The target is a GTA-gp10 family protein from Allisonella: MMYNLDKITRRVKVMIGGREYALAFSLSSLQELEKYLGNINTLFTRGEIPTLNELVTAFWIALKGGGQNMEKKDAESLIASFCREYGLEKLTEIFFVTFALSGFLGKKTSDELLKQFVKDEDVKELSENNSSKNGKAAKHRK

The starting design is a 65-residue minibinder: SDEEKIKKLEELMKEIKKLKKATSEKKEETEDPKEKEFLRLRLFALSLIYGFLYLEYEWKKERAQ

Co-folded model of the target and the binder:
Amino acid sequence: MMYNLDKITRRVKVMIGGREYALAFSLSSLQELEKYLGNINTLFTRGEIPTLNELVTAFWIALKGGGQNMEKKDAESLIASFCREYGLEKLTEIFFVTFALSGFLGKKTSDELLKQFVKDEDVKELSENNSSKNGKAAKHRK
Amino acid sequence: SDEEKIKKLEELMKEIKKLKKATSEKKEETEDPKEKEFLRLRLFALSLIYGFLYLEYEWKKERAQ
């Protein structure tokens, strides 16, 4: 299994180069993503594929959101190792799964992303706590 | 199959566009600065994921040919 989903902590744990890393997007992660990738038109203007730099930046911020304190250059080396080991397509898969666990996309979209990209047989703990206290409080006004 | 995955990606992209519209409308209605900022970031996140889904969709279409 390449990765594990931790719905309680909203993290994706992935093995890269024999070490385990955690990926997550928090609110501060999104603010940072916008700081570095904030031109929405950049995504639509290229019309074909995101650039490698954009993928690297997104993963660097997800690594920090997961608790790793690293510089962008360290993330670049790590992502190069990831792509040698698993391929570029797996990098985008982990990105979708990490976003799905964040809670920012809504439950329906998150569930569909997970169904699309995560094989049921490879997932240990996918369902959220059936208590809604964390996710519902963030999405619904009190 | 790739054809099934392509159709599911199309449906997901449609749902994201719908959610972006609803989120934008909610952001305009909301006066709480913290909630407004959260919704703005959500719109950015939805746009970003849409771009990467479009990449995945295009890549699968090319391989299906």

The binder's second helix lies along a largely hydrophobic site that includes target Leu30, Phe95, Phe96, Phe99, Phe104 and Leu105, while its first helix reaches target Lys108 and Leu113. All structures and changes in binding described here are predicted, not measured. The starting design is the first baseline.

The predicted verdict on L48F + W59I is reduced binding. In the second helix, Phe48 keeps target Phe99 but trades Phe95 for neighbours including Leu37 and Phe44, so the ring may fit this spot poorly. Binder Ile59, like the tryptophan, rests against target Glu89.

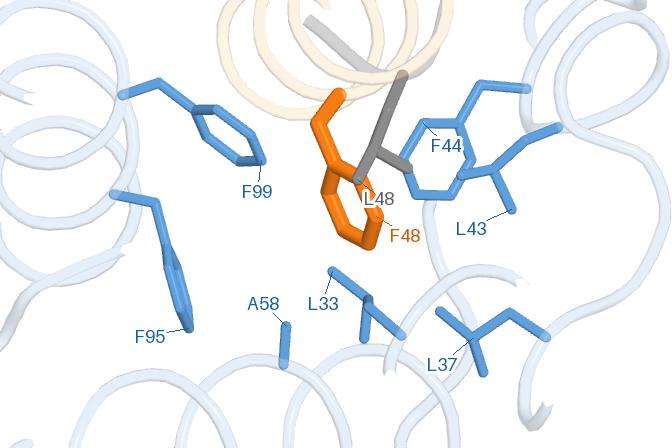
L48F beside target Leu37, Phe44, Phe95 and Phe99, with the old side chain gray, the new one orange and the target blue. Dashes in these pictures mark polar contacts in a single prediction; the text counts only contacts that most of the models share.

With R40K + L46M, the modelled complex seems far more loosely bound. Binder Arg40 forms a salt bridge with target Glu34 in the baseline, and binder Leu46 lies against target Leu105. The variant cannot be placed reliably, leaving it unclear why such conservative replacements cost so much.

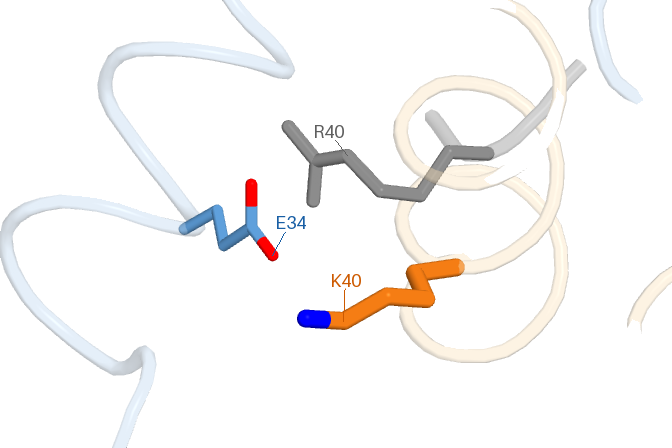
R40K with target Glu34.

The binder with K20M + F52E is expected to bind less avidly than the baseline. Glu52 keeps target Phe95 and Phe96 but loses Pro50 and Leu55, and burying a carboxylate among these nonpolar groups is probably costly. In the first helix, Lys20 only grazes target Phe44, and methionine finds no lasting partner.

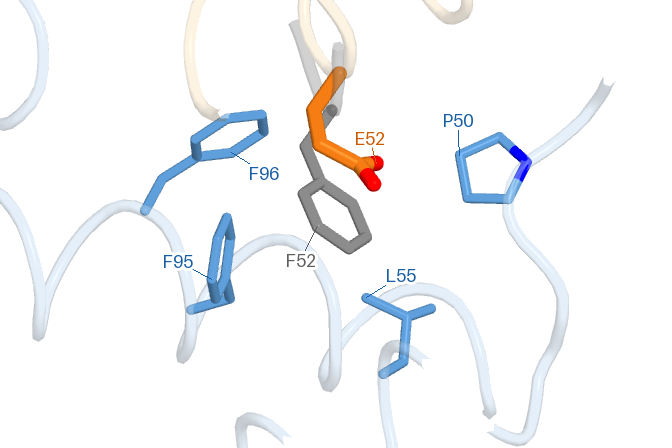
F52E among target Pro50, Leu55, Phe95 and Phe96.

For L19N + I49L, the computed verdict is improved binding, and the pair becomes the baseline. Where Leu19 only brushes the target, asparagine hydrogen-bonds to its Thr109 and Leu105 backbone, a plausible source of the gain. Binder Leu49 keeps target Phe96 and reaches Leu113, giving up Phe95, Phe99 and Leu105.

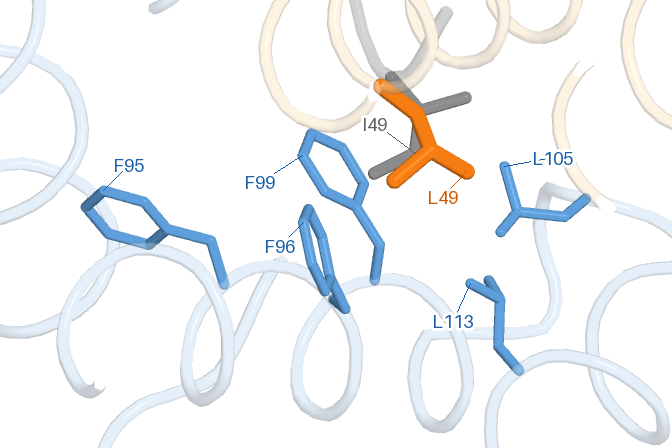
I49L among target Phe95, Phe96, Phe99, Leu105 and Leu113.

With L9Y + A45Y, the predicted complex seems much more loosely bound. Tyr9, in the first helix, gains target Phe117. Tyr45 extends past the alanine's partners, target Leu30 and Phe99, and hydrogen-bonds to Ser102 and the Phe99 backbone. Yet binder Arg42 stops packing against target Phe104 and Leu105, suggesting that the bulky ring displaces its neighbours.

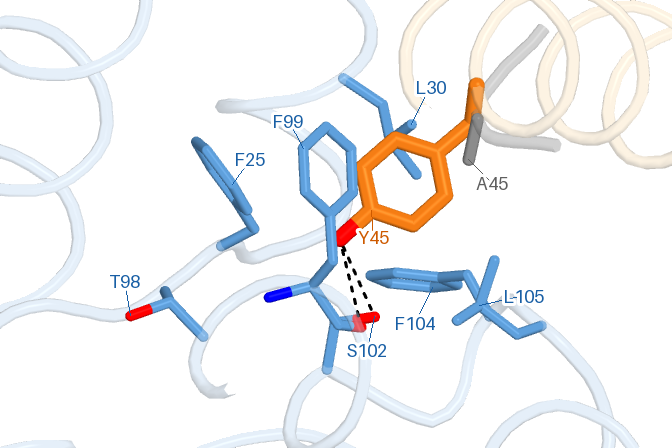
A45Y with target Leu30, Phe99, Ser102, Phe104 and Leu105.

The binder with L55I should, by prediction, bind about as avidly as the baseline, which stays in place. Isoleucine keeps target Ile49 and adds Pro50, while binder Glu56 loses target Phe96. This loop appears to accept either aliphatic shape.

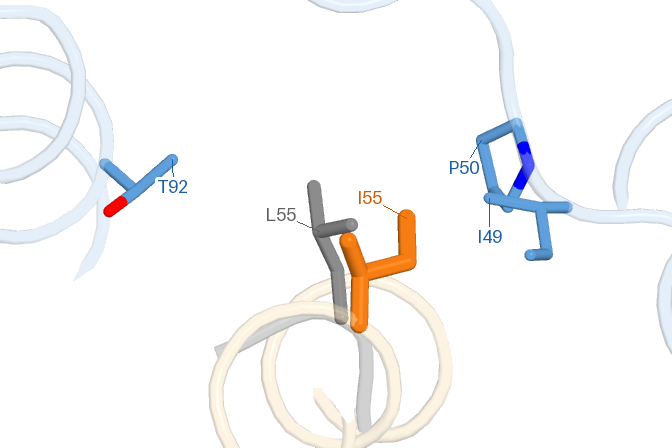
L55I against target Ile49 and Pro50.

The predicted verdict on L49V is improved binding, and valine is carried forward. It retains target Phe96 and Leu113 while recovering Phe99 and Leu105, both touched by the original isoleucine. A compact, β-branched side chain seems to settle into this hydrophobic cluster better than leucine.

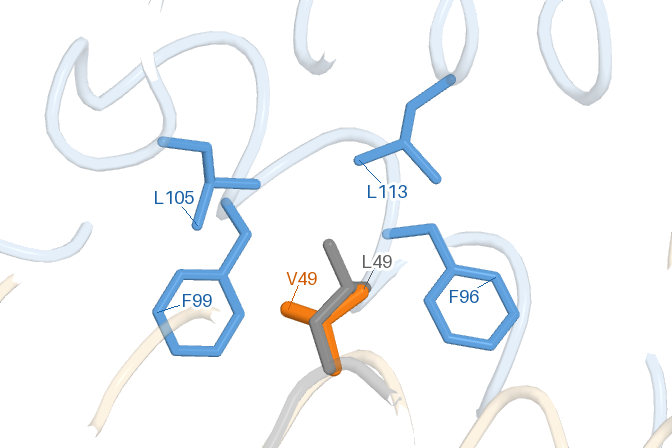
L49V among target Phe96, Phe99, Leu105 and Leu113.

With L48Y, the modelled complex seems far more loosely bound. Tyrosine keeps target Leu37, Ile40 and Phe99 and exchanges Leu33 for Ala58, but its hydroxyl finds no hydrogen bond. Binder Phe52 and Tyr54 also lose target Pro50 and Ile49, respectively. Together with the Phe48 variant, this suggests a pocket poorly shaped for rings.

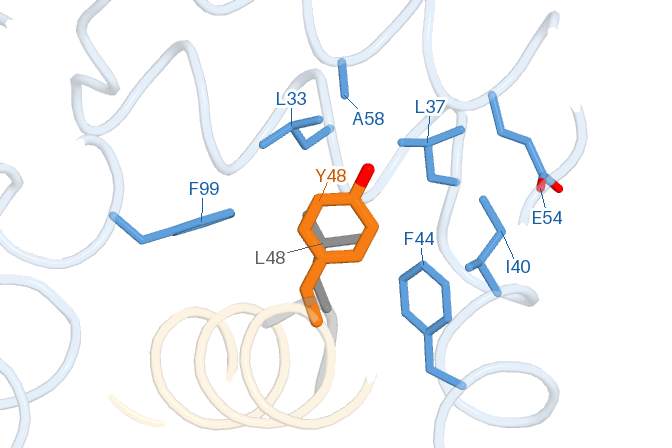
L48Y among target Leu33, Leu37, Ile40, Ala58 and Phe99.

The binder with R42P + F44Y is predicted to bind less avidly than the baseline. Proline loses the arginine's hydrogen bond to the target Phe104 backbone, scarcely reaches that residue, and may distort the helix. Binder Tyr44 adds hydrogen bonds to the backbone of target Leu33 and Gly38, but the pair still falls short.

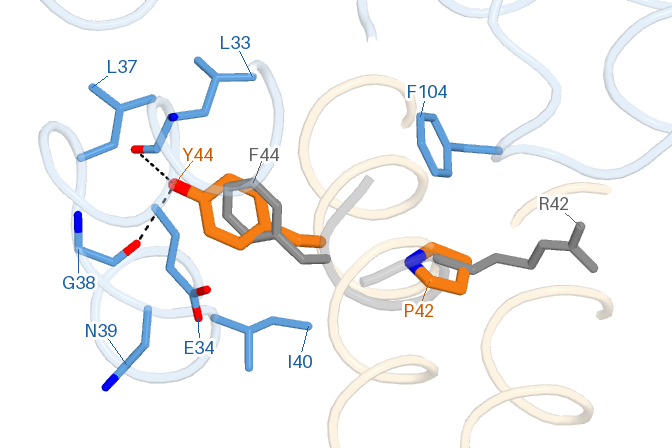
F44Y and R42P with target Leu33, Glu34, Gly38 and Phe104.

For N19I + R42L, the computed verdict is greatly reduced binding. Ile19 lies against target Leu105, Thr109 and Leu113, and Leu42 against target Phe99 and Leu105, but neither side chain can hydrogen-bond. Nonpolar contact is apparently a poor substitute for the bonds to the target's loop backbone, though the two losses cannot be weighed separately.

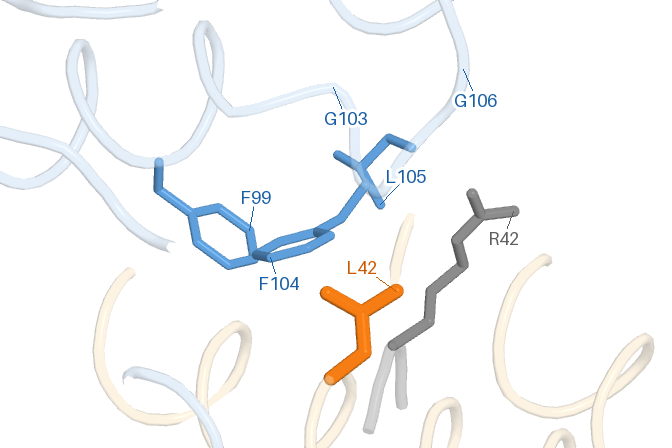
R42L beside target Phe99, Phe104 and Leu105.

With F52V + E56N, the predicted complex seems more tightly bound, and both replacements enter the baseline. Valine gives up target Pro50 but stays hydrophobic, unlike the earlier glutamate, nestling among Leu55, Thr92, Phe95 and Phe96. Asn56 preserves a hydrogen bond to target Thr92 while removing a negative charge near Glu89 and Glu93, which probably relieves repulsion.

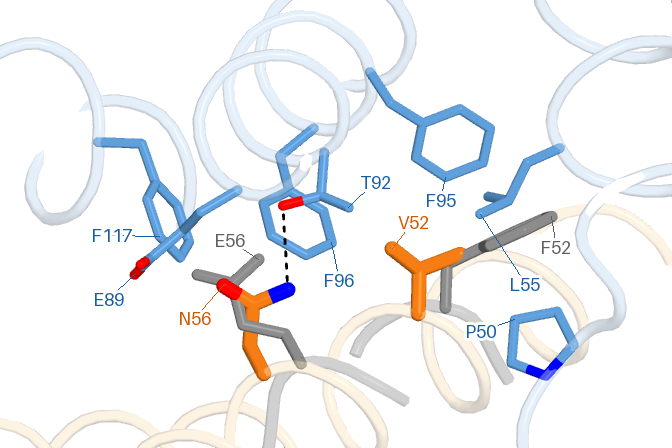
F52V and E56N with target Leu55, Glu89, Thr92, Phe95 and Phe96.

The binder with L41A + A45L + W59I is expected to bind more avidly than the baseline, and takes its place. Ala41 keeps target Leu30 and trades Gln31 for Phe104. One turn along, Leu45 adds target Leu30 and Leu105 to the alanine's Phe99, so shrinking one residue may make room for the other. Binder Ile59 keeps target Leu88 and Glu89 but loses Thr92; having also appeared in a weaker variant, it has no clear effect of its own.

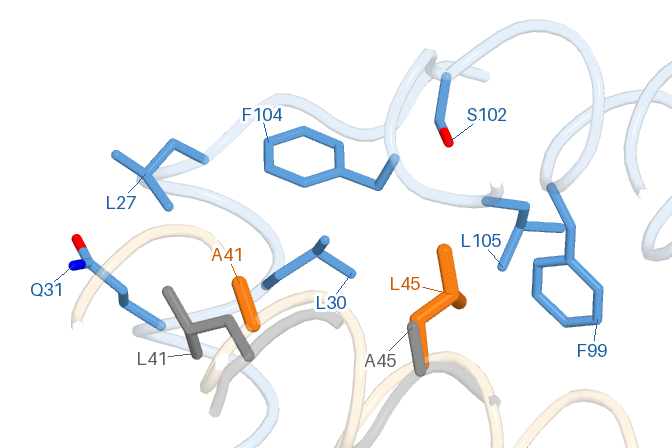
A45L and L41A with target Leu30, Gln31, Phe99, Phe104 and Leu105.

The predicted verdict on K8R + F38Y is essentially unchanged binding, and the baseline stands. Arg8 turns a glancing contact with target Gln116 into a hydrogen bond. Tyr38 stays against target Phe104 and bonds to the Gly103 backbone. These peripheral bonds may merely replace bonds to water.

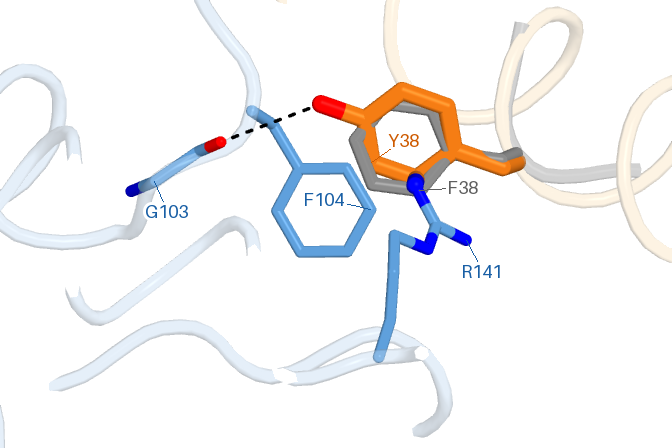
F38Y beside target Gly103 and Phe104.

With K8S + E37S, the modelled complex seems about as tightly bound, and neither replacement is kept. Ser8, like lysine, only skims target Gln116. Ser37 gives up the glutamate's hydrogen bond to target Gln31 and its packing against Leu27, suggesting that these contacts contribute little.

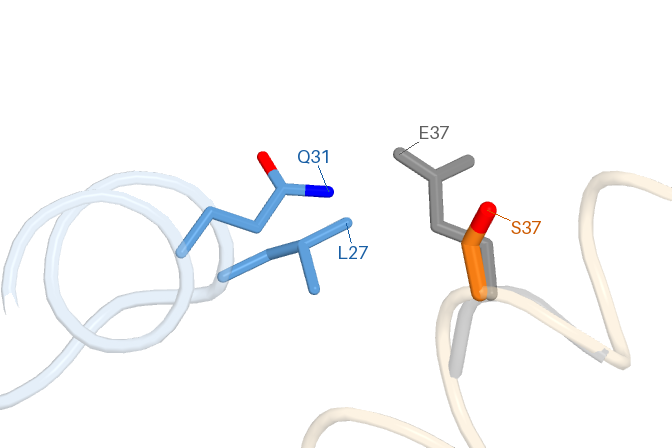
E37S near target Leu27 and Gln31.

The binder with R42W + L53Y + Y54F is predicted to bind far less avidly than the baseline. The original residues engage target Phe104 (Arg42), Phe96 and Phe117 (Leu53), and the Gly47 to Ile49 loop (Tyr54). No dependable placement emerges, so the cause is uncertain, although every variant lacking Arg42 fares worse.

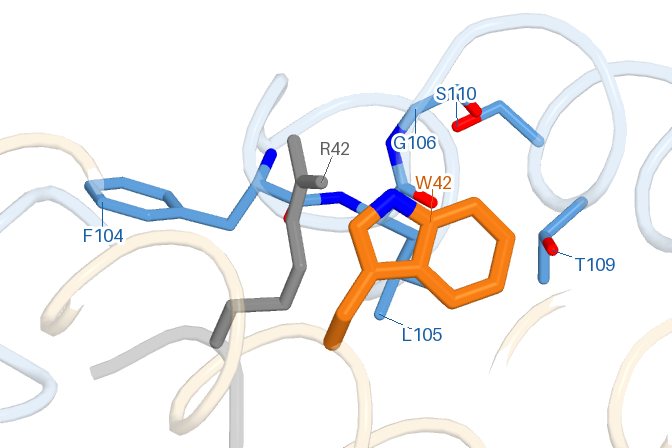
R42W laid onto the earlier design's pose, beside target Phe104, Leu105 and Gly106.

For F44V + K60T, the computed verdict is roughly unchanged binding, so the baseline remains. Val44 keeps target Leu33, Glu34 and Ile40 but loses Leu37. Thr60 forfeits the salt bridge to target Glu89, which binder Lys5 takes up, perhaps compensating.

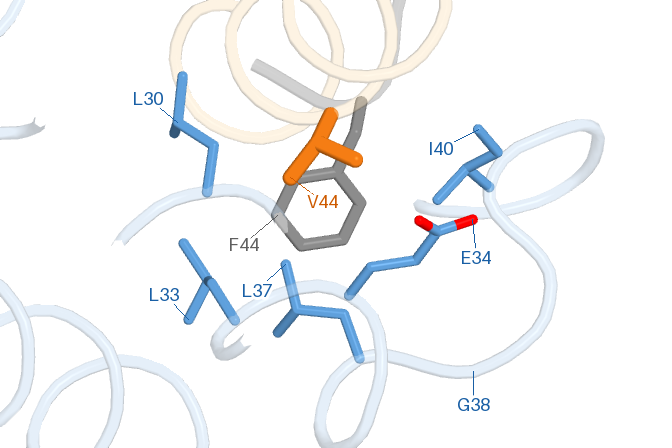
F44V with target Leu33, Glu34, Leu37 and Ile40.

The best design carries L19N + L41A + A45L + I49V + F52V + E56N + W59I. It has a confidently modelled interface and is predicted to bind far better than the start.

Its sequence is: SDEEKIKKLEELMKEIKKNKKATSEKKEETEDPKEKEFLRARLFLLSLVYGVLYLNYEIKKERAQ

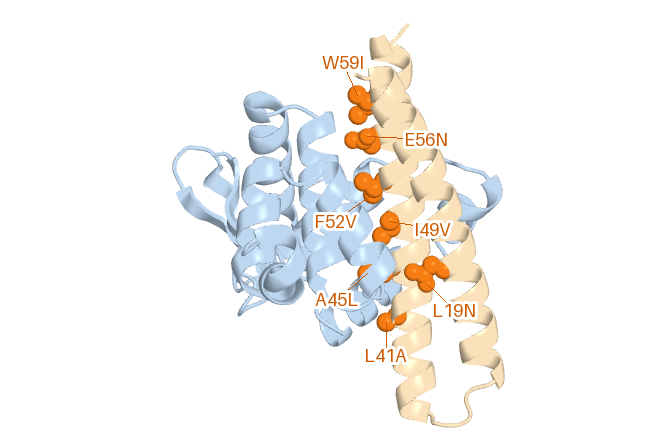
The whole final complex, with the target pale blue, the binder pale orange and side chains that differ from the start as orange spheres.

The predictions favor a helix that meets target Leu30, Phe96, Phe99 and Leu105 with modest aliphatic side chains: leucine at binder positions 45 and 48, valine at 49 and 52, and alanine at 41. Around this core they favor hydrogen bonds from binder Asn19 and Arg42 to the backbone of target Leu105 and Phe104, and a neutral polar residue at binder 56, near target Glu89 and Glu93. Binder Arg40 and Leu46 seem worth retaining, whereas positions 8, 37, 38, 44, 55 and 60 appear more tolerant.

The predictions disfavor rings at binder 45 or 48, an acid at 52, and nonpolar residues at 19 or 42. Apart from L49V, L48Y and L55I, the replacements come in groups, so most of these preferences are inferred. Throughout, a good fit appears to matter more than added contacts.